The target is a phage tail protein from Rhodobacterales, or possibly one domain of it. The site is a helical face, together with a neighbouring strand and the long loop that follows the helices. The binder is a nanobody of 118 residues.

Target sequence: MTQLVLNALTDHYNRLRLQCYVVPGITQADGGPLEIYYDPPTNAQGNEIQTRAKGNTALTTLYTVLLLAKDKDGNRLFDDSAGTVQALTENVPGRVLTGIAAAIMTFSDGAKLGNSSSPAPTPDLSTG

Starting nanobody: QVKLEESGGGLVQAGGSLRLSCAASGSTDGINVMGWFRQAPGKEREFVADIFFVFNAIYYADSVKGRFTIYRDNYKNTVYLQMNSLKPEDTAVYYCNARKLRINAEYWGQGTQVTVSS

Predicted structure:
């Protein structure tokens, strides 16, 4: 019974790997949108993030992105080096990091695709 | 389907104040971020402020820091933008924005006009 339940939970987790978050307003060199991939956070990863961040919100978002953000092939985007931490802290707007971290940390197993979006309204300049 | 309804826009003298409201209705489960953008005539839409529900993180564009305050109703799907010390360059249509980050969904209101006269 224990092994059958563990197998089912593990299979469920494996089907949820490589979720995608499209970062608003940022394009890559090839002209396509910036896409950040991630697996659903595990308890072990959550514990490591909490340990490193010690309750600091900015550090929580930093370590969420640093440890969990992946490319489309499932490889980590960022290493743990002091240079990488400094670059994310100093050269990336905090709002951008927070958006990525929020997408990762609010994952639920319901949907993988945006299926409900409305276009931005265009101002009507003719009625001024 | 999420519907965003802005209110509170209008005409005000420079140095004055307005408060914008945005109420979300419909399929609001899963909204994680709400905020405000603005677009002046002939310019591109620009970020003003947002609030991330998960971390209680609030961000402002540099041009409005110290003058504008975004806040959220404790009971949810309404956000407000208190705009103080208004300047003529704040004149724009202000759009409410809401996002469900998990499914990459984004929703916009129809906009409310704010006009600041000299």
């Amino acid at each position: 019974m224990t092994q059958l339940v563990l197998n089912a939970l593990t299979d469920h987790y494996n089907r949820l790997r490589l979720q995608c978050y499209v970062v608003p307003g940022i394009t890559q060199a090839d002209g396509g949108p910036l896409e950040i991939y991630y697996d659903p956070p595990t308890n072990a990863q959550g514990n490591e993030i909490q340990t490193r961040a010690k309750g600091n919100t900015a550090l929580t978002t930093l370590y969420t992105v640093l440890l969990l953000a992946k490319d489309k092939d499932g490889n980590r985007l960022f290493d743990d080096s002091a240079g990488t931490v400094q670059a994310l802290t100093e050269n990336v707007p905090g709002r951008v990091l927070t958006g990525i971290a929020a997408a990762i940390m609010t994952f639920s197993d319901g949907a993988k695709l945006g299926n409900s979006s409305s276009p931005a309204p265009t101002p009507d300049l003719s009625t001024g | 389907q999420v519907k965003l309804e802005e209110s509170g826009g209008g005409l005000v003298q420079a140095g004055g104040s307005l408060r914008l409201s945005c109420a979300a209705s419909g399929s609001t489960d899963g909204i994680n971020v709400m905020g405000w953008f603005r677009q002046a005539p002939g310019k591109e839409r620009e970020f003003v402020a947002d609030i991330f529900f998960v971390f209680n993180a609030i961000y402002y564009a540099d041009s409005v820091k110290g003058r504008f305050t975004i806040y959220r109703d404790n009971y949810k799907n309404t956000v407000y933008l208190q705009m103080n010390s208004l300047k003529p360059e704040d004149t724009a249509v202000y759009y409410c924005n809401a996002r469900k980050l998990r499914i990459n969904a984004e929703y916009w209101g129809q906009g409310t006009q704010v006009t600041v006269s000299s």

Numbering runs sequentially along each chain, without an antibody scheme. Every structure and outcome here is computed, and none is measured. Each mutant is compared with the parent sequence, the best design so far, and all edits are in the nanobody.

What happens if Asn32 goes to Ile in CDR1 and Ala105 to Val in CDR3? The asparagine only grazes target Thr106, and the alanine just brushes target Ser116 and Ser117.

Prediction: The mutant is about level with the parent sequence, which stays. Ile32 packs against target Ala102 and Thr106, but Val105 has no lasting contact, and nanobody Gln39, Arg45 and Val54 lose contacts. The gains and losses may cancel.

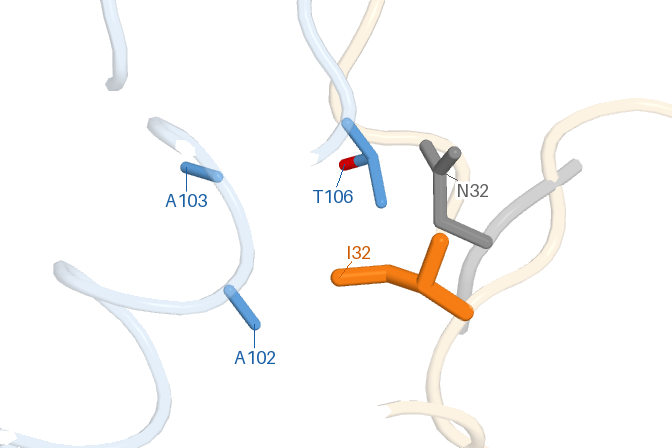
Asn32 to Ile near target Ala102 and Thr106, with the old side chain gray, the new one orange and the target blue. These views use one predicted model apiece and draw its polar contacts as dashes; a bond that most other predictions lack is treated as absent in the text.

What about Phe52 to Ala with Phe55 to Asn, both in CDR2? Phe52 lies against target Arg95, Thr98 and Gly99, while Phe55 covers target Thr61, Ala101, Ala102 and Met105.

Prediction: The pair is predicted to destabilize the complex severely, and no reliable binding arrangement emerges. Removing both rings probably strips away much of the nonpolar surface that covers the helices.

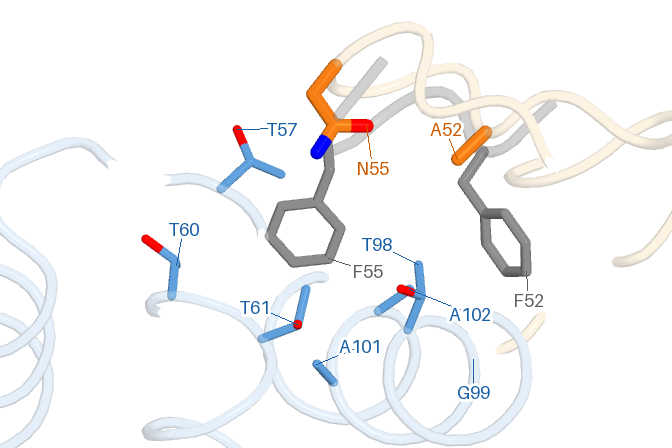
Phe52 to Ala and Phe55 to Asn, laid onto the earlier pose near target Thr61, Thr98 and Ala102.

Suppose those same helix contacts are edited differently, Phe52 to Ser and Phe55 to His?

Prediction: This mutant is far inferior by the score and cannot be placed with confidence. Histidine keeps a ring, but a smaller, more polar one, and serine offers little bulk. Either edit could be responsible.

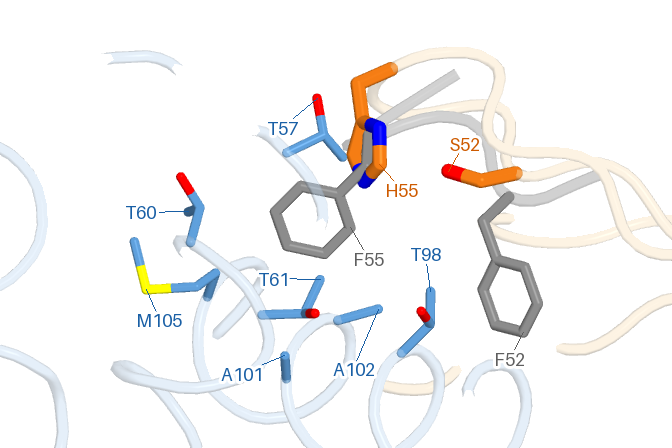
Phe52 to Ser and Phe55 to His, overlaid on the earlier pose beside target Thr61, Thr98 and Met105.

In CDR3, Tyr107 rests on target Ser116 and Ser117 and hydrogen bonds to the backbone of Ser116. What does Tyr107 to Ile do?

Prediction: Predicted stability is essentially unchanged, and the edit is not kept. Ile107 makes no consistent contact, which suggests that the tyrosine's hold on this loop is worth little.

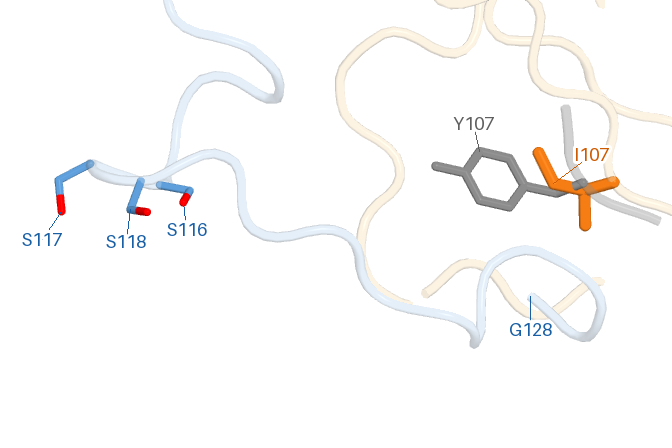
Tyr107 to Ile beside target Ser116, Ser117 and Ser118.

Asp50 in CDR2 forms a salt bridge with target Arg95, which Phe52 also touches. How does Asp50 to Tyr with Phe52 to Gln fare?

Prediction: A large destabilization is predicted, with no dependable pose. The arginine loses its charge partner just as a polar amide replaces the ring over the helix, and the two effects cannot be separated.

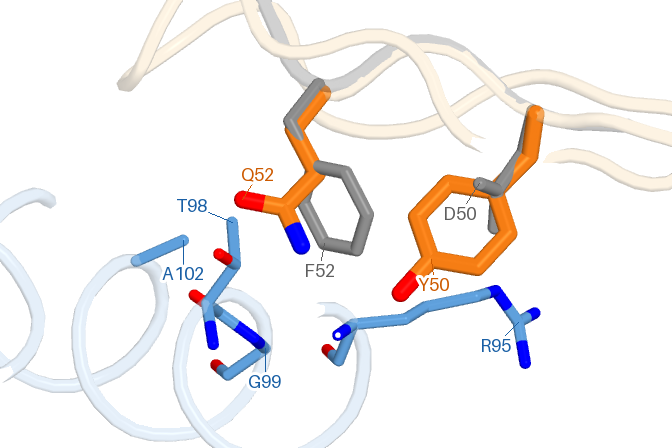
Asp50 to Tyr and Phe52 to Gln, laid onto the earlier pose around target Arg95, Thr98 and Gly99.

What if Asp50 goes to Glu and Tyr59 to Lys? Asp50 pairs with target Arg95. Tyr59, also in CDR2, lies across target Gly94, Arg95 and Thr98, hydrogen bonding to Thr98 and the Gly94 backbone.

Prediction: By the score the mutant is far inferior, and its placement is uncertain. Glutamate keeps the charge but lengthens the reach, while lysine removes a ring and puts positive charge near the arginine. Either might upset this polar cluster.

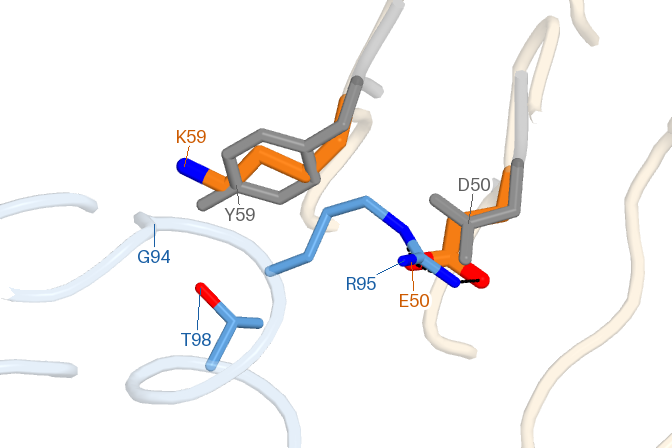
Asp50 to Glu and Tyr59 to Lys near target Gly94, Arg95 and Thr98.

Nanobody Arg102, in CDR3, leans on target Phe107 and Ser108. What follows from Arg102 to Ser?

Prediction: The edit is predicted to stabilize the complex, and this mutant becomes the parent sequence. Ser102 keeps both contacts and adds a hydrogen bond to the backbone of target Thr106. Nanobody Lys100 and Ile103 now reach target Leu113, and Phe52 reaches target Ala102, though Asp50 loses its packing against Arg95. A small side chain probably lets CDR3 settle closer.

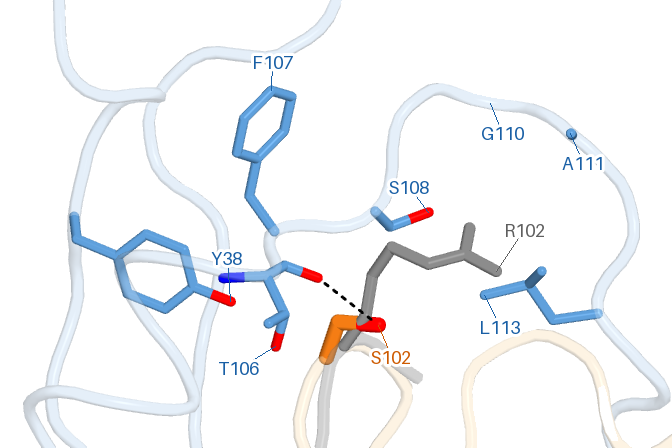
Arg102 to Ser beside target Thr106, Phe107 and Ser108.

Now consider Phe55 to Leu with Ser102 to Asp. The ring spans target Thr61, Ala101, Ala102 and Met105, and the serine bonds to the target's Thr106 backbone. Which way does this go?

Prediction: The mutant is inferior by the score. Leu55 keeps three partners but misses Thr61. Asp102 hydrogen bonds to the backbone of target Ser108 instead, and both CDR3 contacts with target Leu113 disappear. Either edit may contribute.

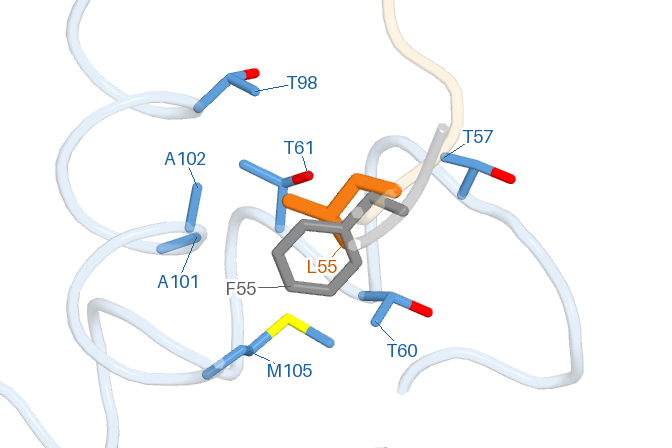
Phe55 to Leu among target Thr61, Ala101, Ala102 and Met105.

Leu101 in CDR3 sits against target Tyr21, Gly99, Ala102 and Ala103. What is the effect of Leu101 to Trp?

Prediction: Tryptophan is predicted to destabilize the complex greatly, leaving no trustworthy pose. The space between strand and helix is probably too tight for its double ring.

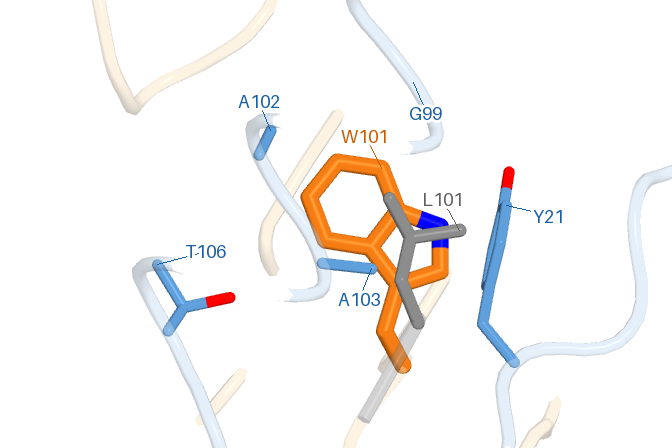
Leu101 to Trp near target Tyr21, Gly99, Ala102 and Ala103.

How about Phe52 to Pro with Ser102 back to Arg? Phe52 now touches target Arg95, Thr98, Gly99 and Ala102, while Ser102 meets target Thr106, Phe107 and Ser108.

Prediction: The result is far inferior by the score, with no convincing docked arrangement. The starting design accommodated Arg102, so suspicion falls mainly on proline, which removes the aromatic ring and constrains the backbone, although that edit is not tested alone.

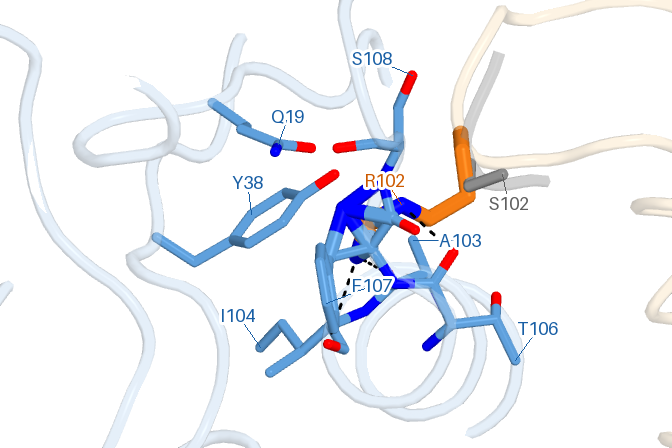
Ser102 to Arg near target Thr106, Phe107 and Ser108.

Tyr107 still contacts target Ser116 and Ser117. What would Tyr107 to Thr change?

Prediction: The score hardly moves, and the parent sequence stands. Thr107 only skims target Ser118, and nanobody Lys100 loses its hydrogen bond to target Leu113. As with isoleucine, the tyrosine appears dispensable.

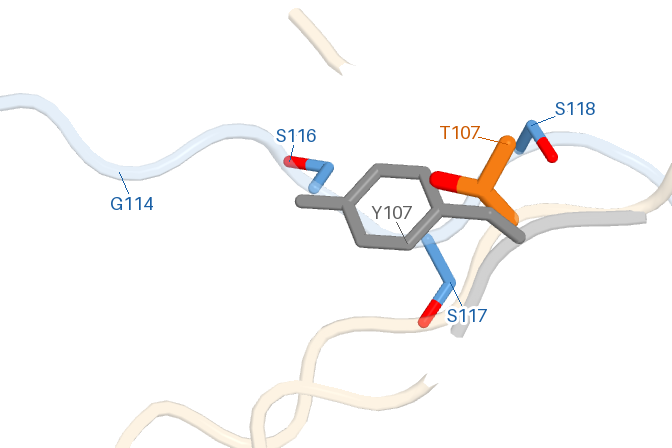
Tyr107 to Thr beside target Ser116, Ser117 and Ser118.

Take Val54 to Phe together with Leu101 to Ile. Val54, in CDR2, scarcely reaches target Met105 and Thr106, and Leu101 lies between target Tyr21 and the helix. What is the outcome?

Prediction: Superior by the score, this mutant is the new parent sequence. Phe54 packs against Met105 and Thr106, and Ile101 keeps target Tyr21, Ala102 and Ala103. Asp50 regains its packing on target Arg95, while Phe52 and Tyr107 each lose a contact. The larger ring may fill a gap, but neither edit can be credited alone.

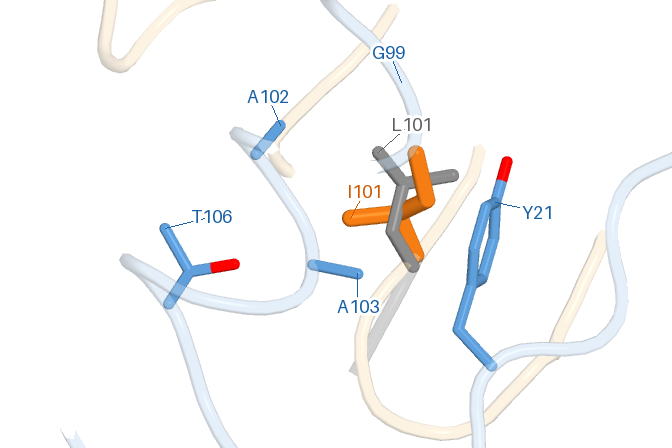
Leu101 to Ile among target Tyr21, Gly99, Ala102 and Ala103.

In this parent sequence, Phe55 touches target Thr61, Ala101 and Ala102. What does Phe55 to Met do by itself?

Prediction: It is predicted to destabilize the complex markedly. Met55 retains only target Ala101. Methionine is nonpolar too, but a flexible chain apparently cannot cover this patch as a broad, flat ring does.

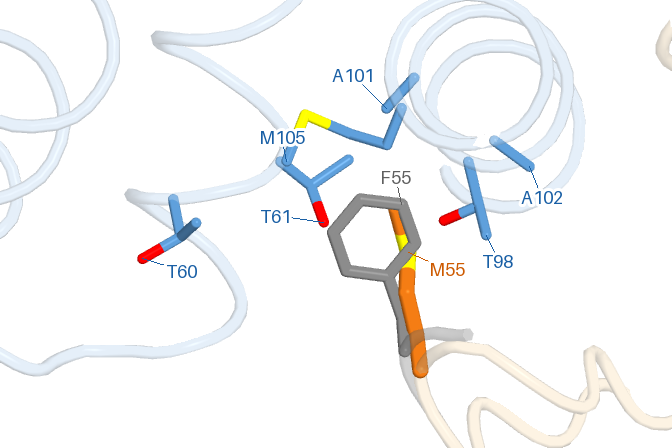
Phe55 to Met near target Thr61, Ala101 and Ala102.

Ile103 in CDR3 makes only glancing contact with target Ser108, Gly114 and Asn115. What comes of Ile103 to Tyr?

Prediction: The mutant is superior by the score and takes over as the parent sequence. Tyr103 packs against target Ser108, Leu113 and Asn115 and hydrogen bonds to target Asp109. Nanobody Lys100 also gains a hydrogen bond to Asn115. A long ring with a polar tip seems well suited to this largely polar loop.

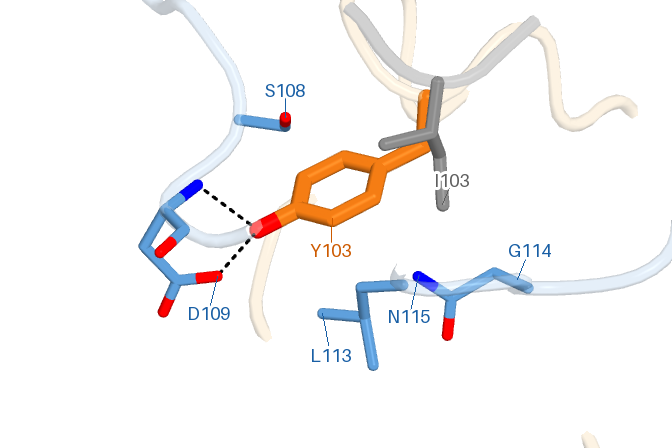
Ile103 to Tyr among target Ser108, Asp109, Leu113 and Asn115.

Phe55 still covers target Thr61, Ala101 and Ala102. How does Phe55 to Leu fare as a single edit?

Prediction: Leucine is predicted to destabilize the complex. It shifts to target Thr57 and Thr60, while nanobody Asp50 and Phe54 lose packing against target Arg95 and Thr106, respectively. The ring's shape again seems to matter, beyond its nonpolar character.

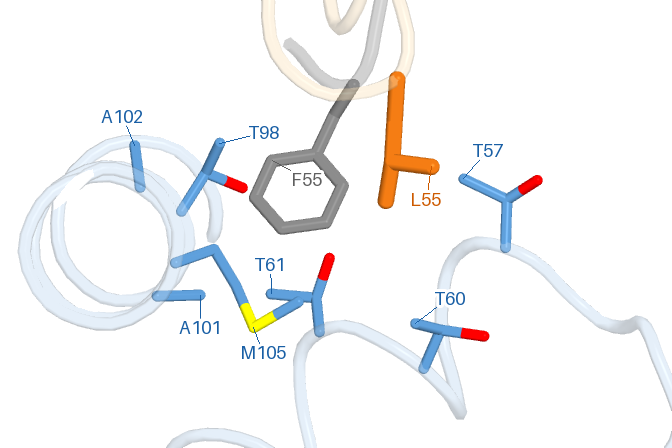
Phe55 to Leu near target Thr57, Thr60, Thr61 and Ala102.

Asn104 in CDR3 hydrogen bonds to the backbone of target Cys20 and Val22 and rests against Tyr21 and Val22. What about Asn104 to Val?

Prediction: By the score it is far inferior. Val104 leaves the strand and only brushes target Ser117. Nanobody Ile101 loses target Gly99 and Ala102, though Phe55 picks up target Thr60. Valine's side chain cannot hydrogen bond, so CDR3 probably loses an anchor.

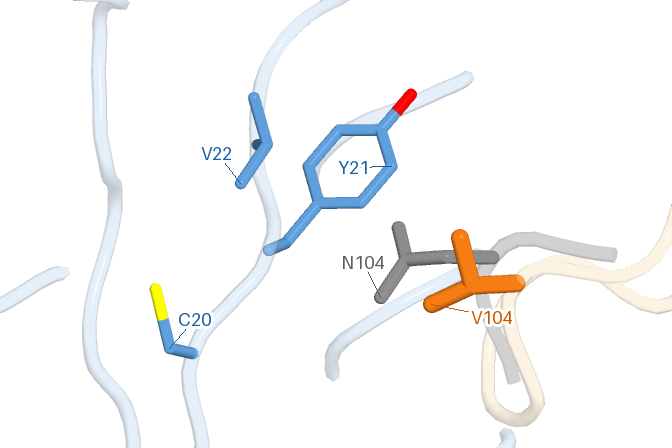
Asn104 to Val beside target Cys20, Tyr21 and Val22.

Ser102 now packs against target Ala103 and Phe107 and bonds to the Thr106 backbone. What does the added methyl group of Ser102 to Thr do?

Prediction: The edit is predicted to destabilize the complex. Thr102 keeps the backbone bond, adds another hydrogen bond to target Thr106, and packs on Thr106, Phe107 and Ser108, though no longer on Ala103. These contacts do not readily explain the decline.

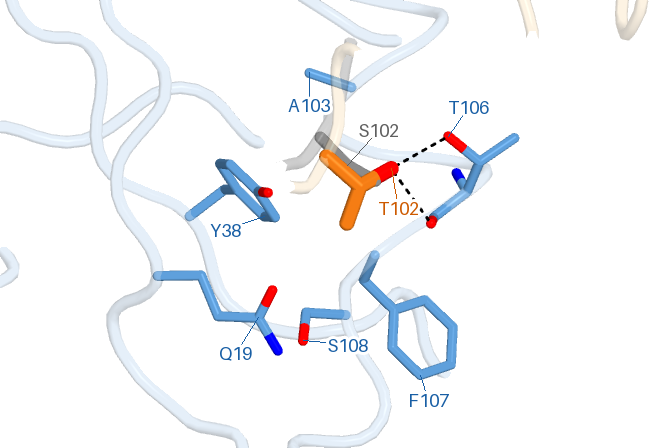
Ser102 to Thr near target Ala103, Thr106, Phe107 and Ser108.

The best design overall carries Val54 to Phe, Leu101 to Ile, Arg102 to Ser and Ile103 to Tyr. It is far superior to the start by the score, and its predicted interface is moderately confident.

Final nanobody: QVKLEESGGGLVQAGGSLRLSCAASGSTDGINVMGWFRQAPGKEREFVADIFFFFNAIYYADSVKGRFTIYRDNYKNTVYLQMNSLKPEDTAVYYCNARKISYNAEYWGQGTQVTVSS

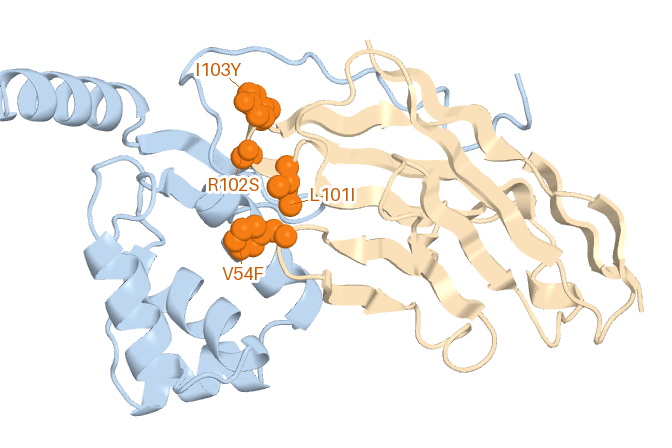
The final complex, with the target pale blue, the nanobody pale orange and the side chains that differ from the start as orange spheres.

What, then, does this target want from a binder? The predictions favor aromatic cover for its helical face, with nanobody Phe55 over target Thr61, Ala101 and Ala102, and Phe52 over target Arg95, Thr98 and Gly99. Asp50 and Tyr59 supply the charge and hydrogen bonds around Arg95, and Phe54 extends the cover to target Met105 and Thr106. Of these, only Phe55 is tested alone.

In CDR3, the predictions favor a medium aliphatic side chain at 101, a small serine at 102, a tyrosine at 103 reaching target Asp109, and an asparagine at 104 bonding to the strand's backbone. Nanobody position 107 appears tolerant. They argue against replacing the rings at 52 and 55, putting tryptophan at 101, enlarging Ser102, or taking the amide away from 104.